The target was a bacterial cupin domain-containing protein.

Target sequence: MSFENKYEVTSFNADINEFKVQAIFNDSYSKEIQILMPKGSMMQEHSAPAPIIVQVLKGEIDFIIDNKANNLKEFDCIRVKANIAHSLIAKDNSIIRLSLFKNDTFSRVCSVKIKQ

Starting nanobody, numbered sequentially along its chain: QVKLEESGGGLVQAGGSLRLSCAASERLDKYPFEAWFRQAPGAEREFVAVILRRAGATYYADSVKGRFTISRDNAKVTVYLQMNNLKREDTAVYFCAVASKVNNIFNPKEYDYWGQGTQVTVSS

Structure prediction before any mutation:
């Protein structure tokens, strides 16, 4: 309903000054989220109600699942089943692409620990 | 209240080694971030190392990477910092700290409880 044109051109590139979560595409066609993670920043343990794909577009993170740190570098990708707890730590300033599926929502991602 | 007590500091020659210990007054199940910070005279407190309690993942300041190792005793409430190949610039008071939640693991303001510190002095 919100995707009115035949196509849309955009970029996931951004300056990494602070932790930020932003929807790049968020409609009935796709839900693609940009996550900006300054070095040392962390997303606390959480899970998604549907499968997700996480790709590092820039930088380096540890994707922690089942008490194991999966080191993901630029271009690396991890696919995670629904309801699997995970957390993220940025080892360098990082840009993350997060793909949501099914009935998952941008608002759920925004609720992941951002408390100061 | 969690109480933290550092030990193992002292005087050591450059190139030498020391092992710091941090004993907690109680189990740290609620504090998954167990870290060491240091403060040189006239400087701000700076991050040295952190270990994530459950995952065992470790993160280090660039200045100590490859020389220092943080670890913990699974059976006890003790965190260690093994310091090898010590340099004069490592001279500082070293503090143990723990946190329940952090947005940035490097930020001392996000750590909940602190020890009193132990002096490490590296002579030439």

All structures and binding outcomes described here were computed rather than measured.

## Step 1: V102I + F106I

Prediction placed V102I + F106I far below the starting design, which remained the current lead. In the binder's CDR3 loop, Val102 had made a backbone hydrogen bond to target Gln44, and Phe106 had rested against target Lys39 and Gly40. The variant could not be placed reliably on the target. Both substitutions kept hydrophobic character, suggesting a problem of shape, but their effects could not be separated.

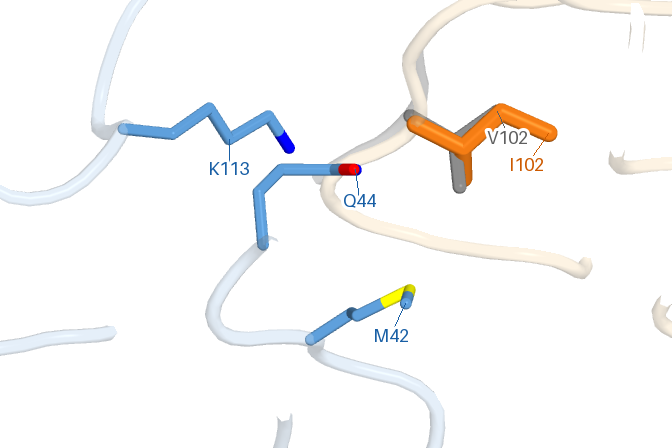
V102I overlaid on the earlier pose, with the old side chain gray, the new one orange, and target Met42, Gln44 and Lys113 blue. Here and below, any dashes link polar atoms that lie close in one sampled model; the text counts only contacts that most of the models share.

## Step 2: Y59I + V102Y

Following Y59I + V102Y, the target was expected to be bound far worse than by the current lead. Binder Tyr59, in CDR2, had hydrogen-bonded to target Asp62 and packed against it, Ile89 and Lys91. Isoleucine lacks both the ring and the hydroxyl for that role. The bulky tyrosine at binder position 102 may also have disturbed the backbone bond to target Gln44, though no dependable complex emerged to show this.

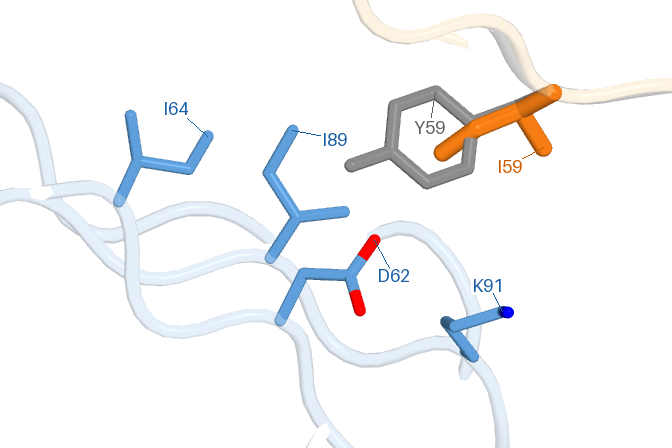
Y59I overlaid on the earlier pose, beside target Asp62, Ile64, Ile89 and Lys91.

## Step 3: L52D + A55I

Built from the current lead, the L52D + A55I variant was predicted to be much the weaker binder. In CDR2, Leu52 had touched target Ile89 and Ala55 had touched target Asn67; afterwards the binding arrangement was uncertain. Aspartate may have put a charge against a hydrophobic surface, or isoleucine may have needed more room than alanine left.

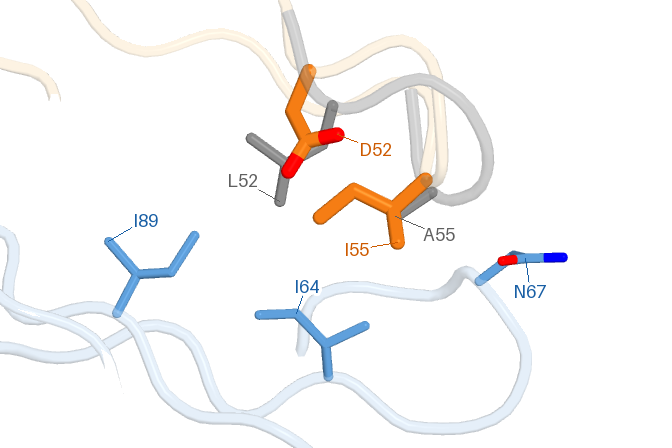
L52D + A55I, with target Ile64, Asn67 and Ile89.

## Step 4: I105Y

Relative to the current lead, I105Y seemed in the model to strongly disfavor complex formation. Binder Ile105 had lain against target Gly40, their backbones joined by a hydrogen bond. The tyrosine variant had no convincing placement. Backbone pairing requires two chains to approach closely, so a large ring here plausibly kept them apart.

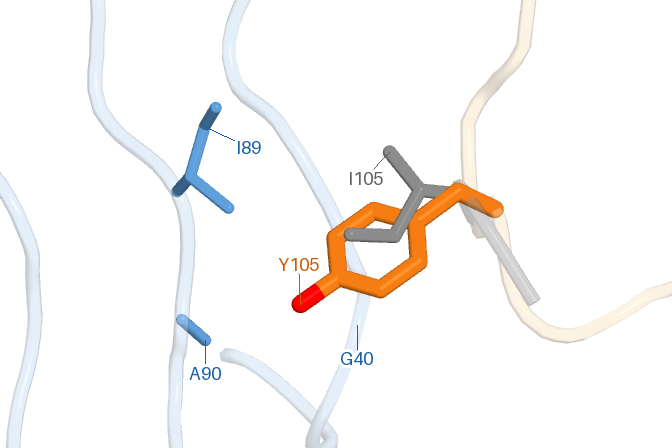
I105Y, with target Gly40, Ile89 and Ala90.

## Step 5: K101N + N103P

After K101N + N103P, the binder was predicted to hold the target far more loosely than the current lead did. Binder Lys101 had only grazed target Gln44, whereas Asn103 had paired its backbone with that of target Met42. Proline restricts backbone shape and has no amide hydrogen to donate, making it the likelier culprit, although this pair alone could not settle that. The new contacts could not be reliably modelled.

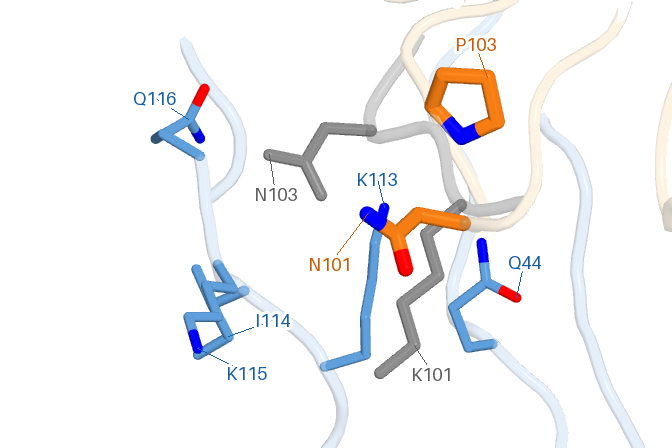
K101N + N103P overlaid on the earlier pose, near target Gln44 and Lys113 through Gln116.

## Step 6: F33Y + A57I

In the F33Y + A57I variant, predicted recognition of the target was about unchanged, and the current lead was retained. Binder Tyr33, in CDR1, met target Met42 as phenylalanine had. Binder Ile57 reached target Ile64 and Ala69, where alanine had scarcely brushed Ala69, but binder Leu52 lost its contact with target Ile89. The gain and loss in hydrophobic packing may have cancelled.

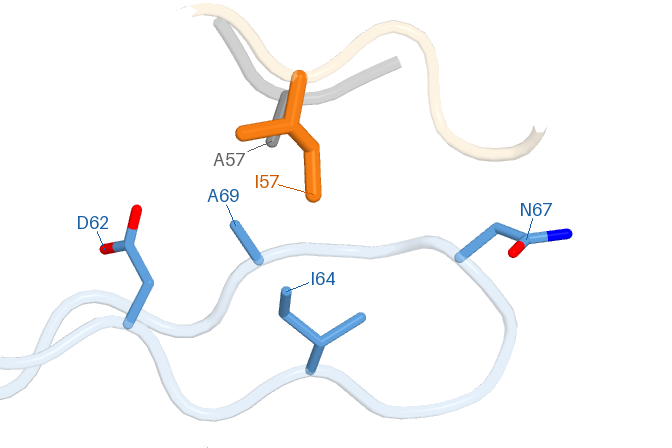
A57I, with target Asp62, Ile64, Asn67 and Ala69.

## Step 7: N103P

The calculation put N103P alone far below the current lead. The backbone bond between binder Asn103 and target Met42 gave way to a complex with no well-defined geometry. Proline was therefore sufficient for a loss like that in step 5, probably because it disrupted the pairing of CDR3 with the target strand.

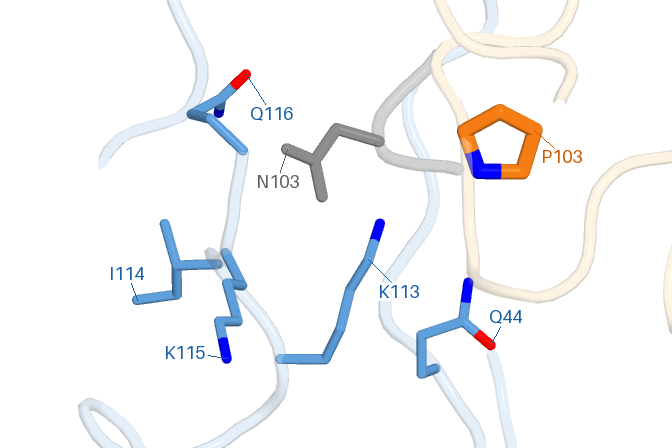
N103P overlaid on the earlier pose, near target Gln44 and Lys113 through Gln116.

## Step 8: E110D

With E110D, the target was expected to be bound better than before, and the variant became the current lead. Binder Glu110 had made no consistent contact, but Asp110 lay against target Lys115 and hydrogen-bonded to it through its own backbone. Elsewhere, binder Asp112 gained a salt bridge to the same lysine, and Val102 gained packing against target Met42. Since the charge was unchanged, the shorter side chain probably helped by letting CDR3 settle differently.

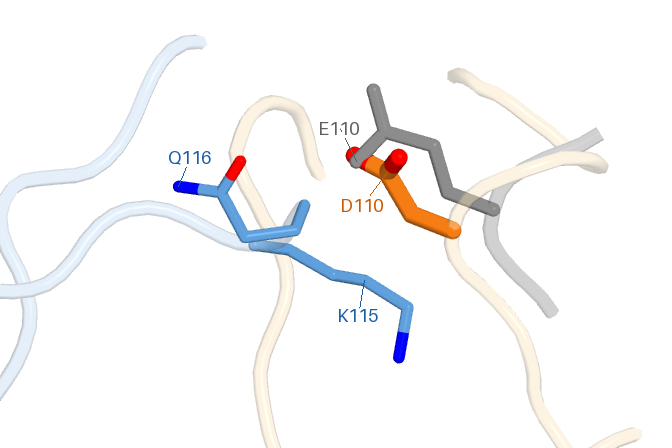
E110D, with target Lys115 and Gln116.

## Step 9: A55G + N104G

The A55G + N104G variant, made from the new lead, was computed to be a far weaker binder. Binder Ala55 had contacted target Asn67, while Asn104 had hydrogen-bonded to the backbone of target Lys39 and rested on Gly40 and Ser41. No trustworthy arrangement remained. Glycine removes the side chain and adds flexibility, and either effect could have been costly in either loop.

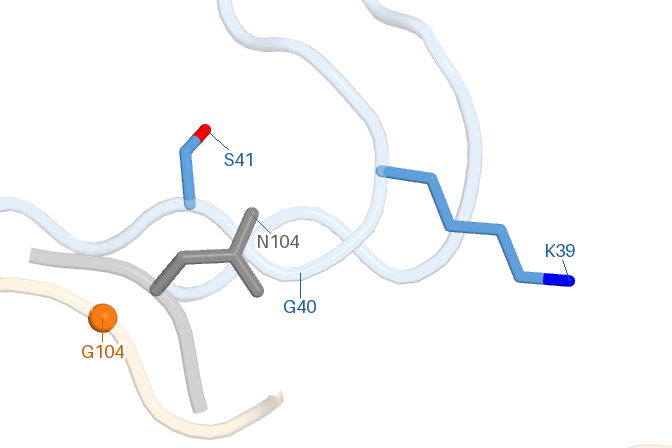
N104G overlaid on the earlier pose, beside target Lys39, Gly40 and Ser41.

## Step 10: I105W

Compared with the current lead, I105W was predicted to make complex formation much less favorable. Binder Ile105 had fitted against target Gly40 and Ile89 while keeping its backbone bond to Gly40. Tryptophan, like tyrosine earlier, left the binder without a clear position. Together, the two results suggested a space suited to isoleucine but too tight for large aromatic rings.

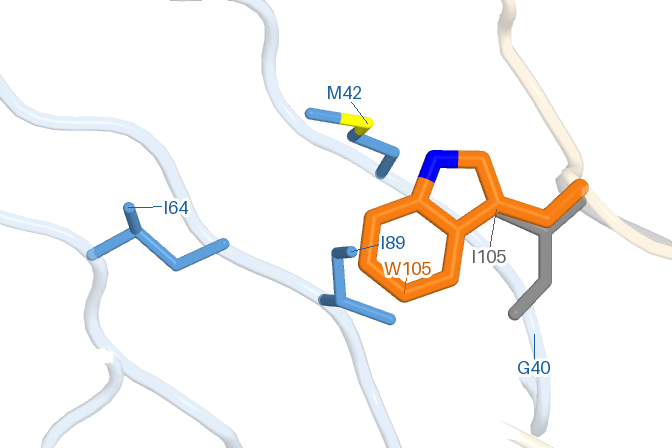
I105W overlaid on the earlier pose, among target Gly40, Met42, Ile64 and Ile89.

## Step 11: Y31S + F33I

After Y31S + F33I, the modelled grip on the target was far looser than the current lead's. In CDR1, Tyr31 had lacked a steady partner, while Phe33 had leaned on target Met42. The variant's contacts were unresolved. Aromatic rings pack well against methionine, and tyrosine had preserved this contact in step 6, so losing the ring at position 33 was a plausible cause. An effect of Y31S could not be excluded.

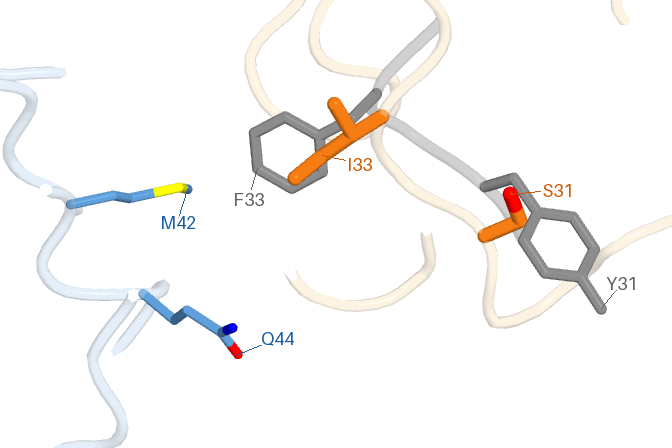
Y31S + F33I, with target Met42 and Gln44.

## Step 12: Y31D + K101L

In the Y31D + K101L variant, predicted recognition was better, and both substitutions passed into the current lead. Binder position 31 still made no lasting contact. Where binder Lys101 had touched only target Gln44, Leu101 also reached Lys113, Ile114 and Lys115, and its backbone hydrogen-bonded to Lys115. Binder Val102 lost its packing against target Met42.

Leucine may have suited the hydrocarbon parts of these target side chains while removing a positive charge near two lysines. Neither substitution was tested alone, however, so the gain belonged to the pair.

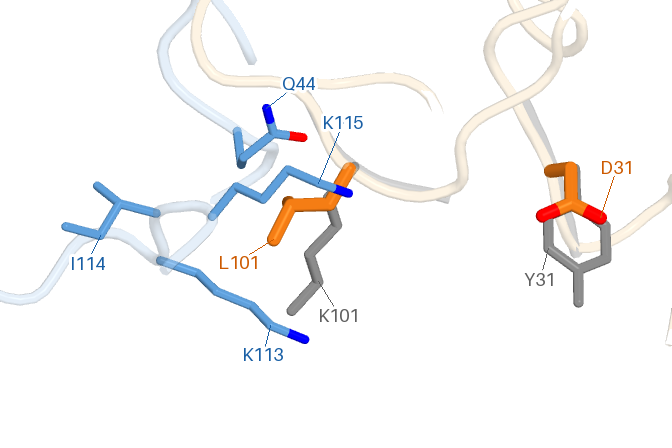
Y31D + K101L, with target Gln44, Lys113, Ile114 and Lys115.

## Step 13: N104L

Prediction ranked N104L below the current lead. Binder Leu104 still touched target Ser41, but lost asparagine's contact with Gly40 and its hydrogen bond to the Lys39 backbone. A salt bridge between binder Arg54 and target Glu45 also disappeared. Leucine is close to asparagine in size but has no side-chain amide, which suggested that this site rewarded hydrogen bonding.

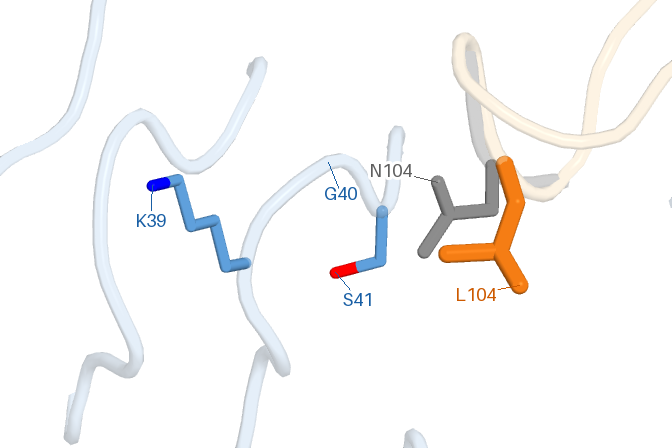
N104L, with target Lys39, Gly40 and Ser41.

## Step 14: Y59I + L101R

Following Y59I + L101R, binding was expected to be far worse than with the current lead, and no reliable complex was obtained. As in step 2, the binder gave up the tyrosine that had engaged target Asp62, Ile89 and Lys91. Arginine also restored a positive charge where binder Leu101 had nestled against target Gln44 and Lys113 through Lys115. Lost contacts, charge repulsion or both could have been responsible.

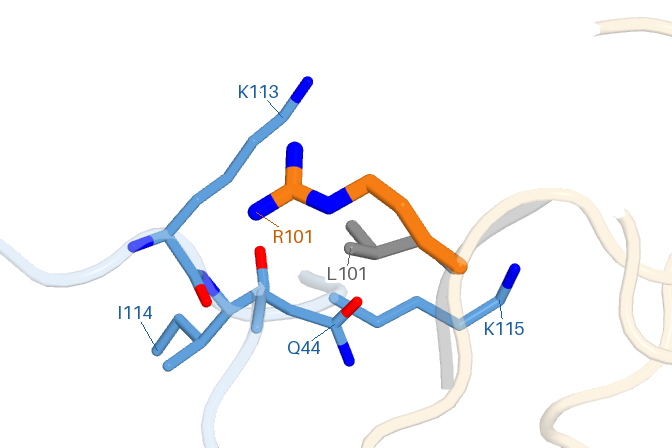
L101R overlaid on the earlier pose, near target Gln44, Lys113, Ile114 and Lys115.

## Step 15: R54F

The R54F variant was predicted to be neither clearly stronger nor weaker than the current lead, and was not carried forward. Binder Arg54 had formed a salt bridge with target Glu45, whereas Phe54 lay against target Ile64. Hydrophobic packing may have compensated, or the bridge may have contributed little, as is common when water competes for the charges.

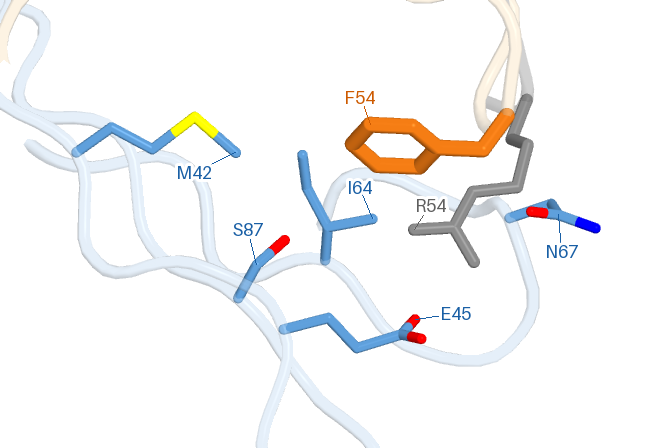
R54F, with target Met42, Glu45, Ile64, Asn67 and Ser87.

## Step 16: A57I + F106L

Relative to the current lead, A57I + F106L was predicted to favor complex formation, and both substitutions were kept. Binder Ile57 again replaced a glancing contact with packing against target Ile64 and Ala69. Binder Leu106 retained phenylalanine's contacts with target Lys39 and Gly40, so those did not require a ring. The added packing may have helped, but A57I had brought no net gain alongside F33Y and could not take sole credit.

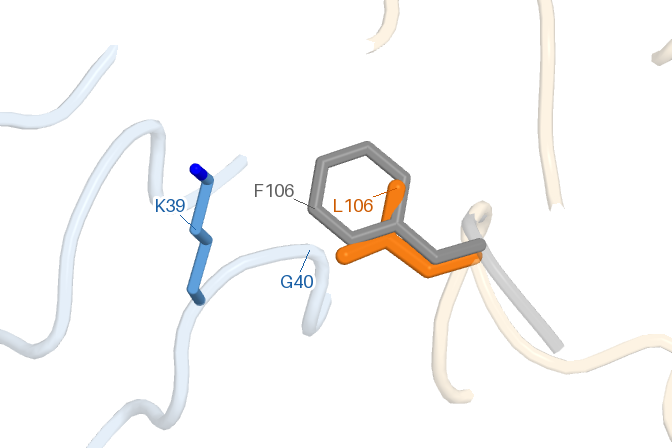
F106L, with target Lys39 and Gly40.

## Step 17: R54K

After R54K, the binder was modelled as holding the target about as tightly as the current lead, which stayed in place. Despite keeping the positive charge, binder Lys54 lost the salt bridge to target Glu45 and touched target Asn67 instead. Taken with R54F, this suggested that the bridge was dispensable.

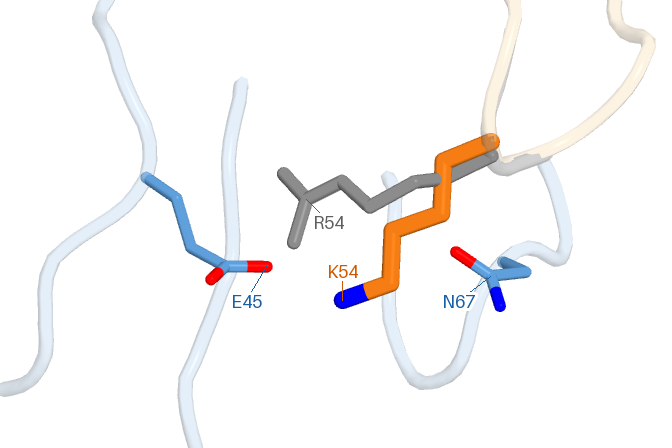
R54K, with target Glu45 and Asn67.

## The resulting design

The best design overall carried Y31D + A57I + K101L + F106L + E110D and was predicted to bind far better than the starting nanobody.

Final sequence: QVKLEESGGGLVQAGGSLRLSCAASERLDKDPFEAWFRQAPGAEREFVAVILRRAGITYYADSVKGRFTISRDNAKVTVYLQMNNLKREDTAVYFCAVASLVNNILNPKDYDYWGQGTQVTVSS

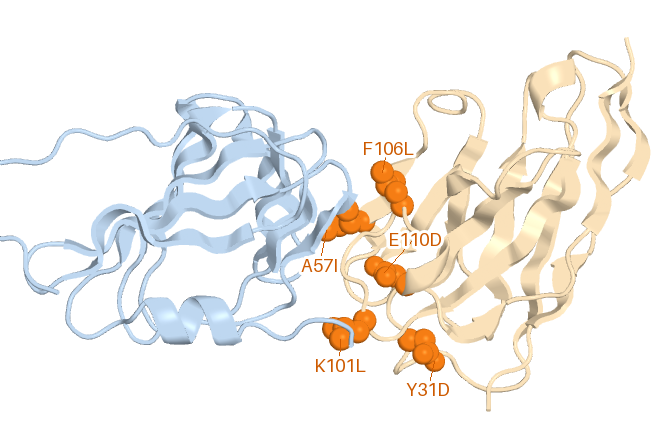
The whole final complex, with the target pale blue, the binder pale orange and the side chains that differ from the start as orange spheres.

## What the target wanted from a binder

The predictions favored a CDR3 lying close along target Lys39 to Gln44, held by backbone hydrogen bonds from binder Val102, Asn103 and Ile105. They preferred a hydrogen-bonding asparagine at binder position 104 and isoleucine at 105, and accepted leucine at 106. Beside target Lys113 to Lys115, the favored designs had a hydrophobic Leu101, a short acidic Asp110 and a salt-bridging Asp112.

Outside CDR3, they kept an aromatic ring at binder position 33 against target Met42, and Tyr59 against target Asp62, Ile89 and Lys91. Binder Ile57 covered target Ile64 and Ala69, and the small Ala55 met target Asn67. The binder's own Asp62, never varied, paired with target Lys39. Binder position 54 was permissive, accepting arginine, lysine or phenylalanine.

The predictions argued most directly against proline at binder position 103, leucine at 104 and large aromatics at 105. With less certainty, because these changes came only in pairs, they also disfavored losing the rings at 33 or 59, aspartate at 52, replacing Ala55, a positive charge at 101, extra bulk at 102, glycine at 104 and isoleucine at 106.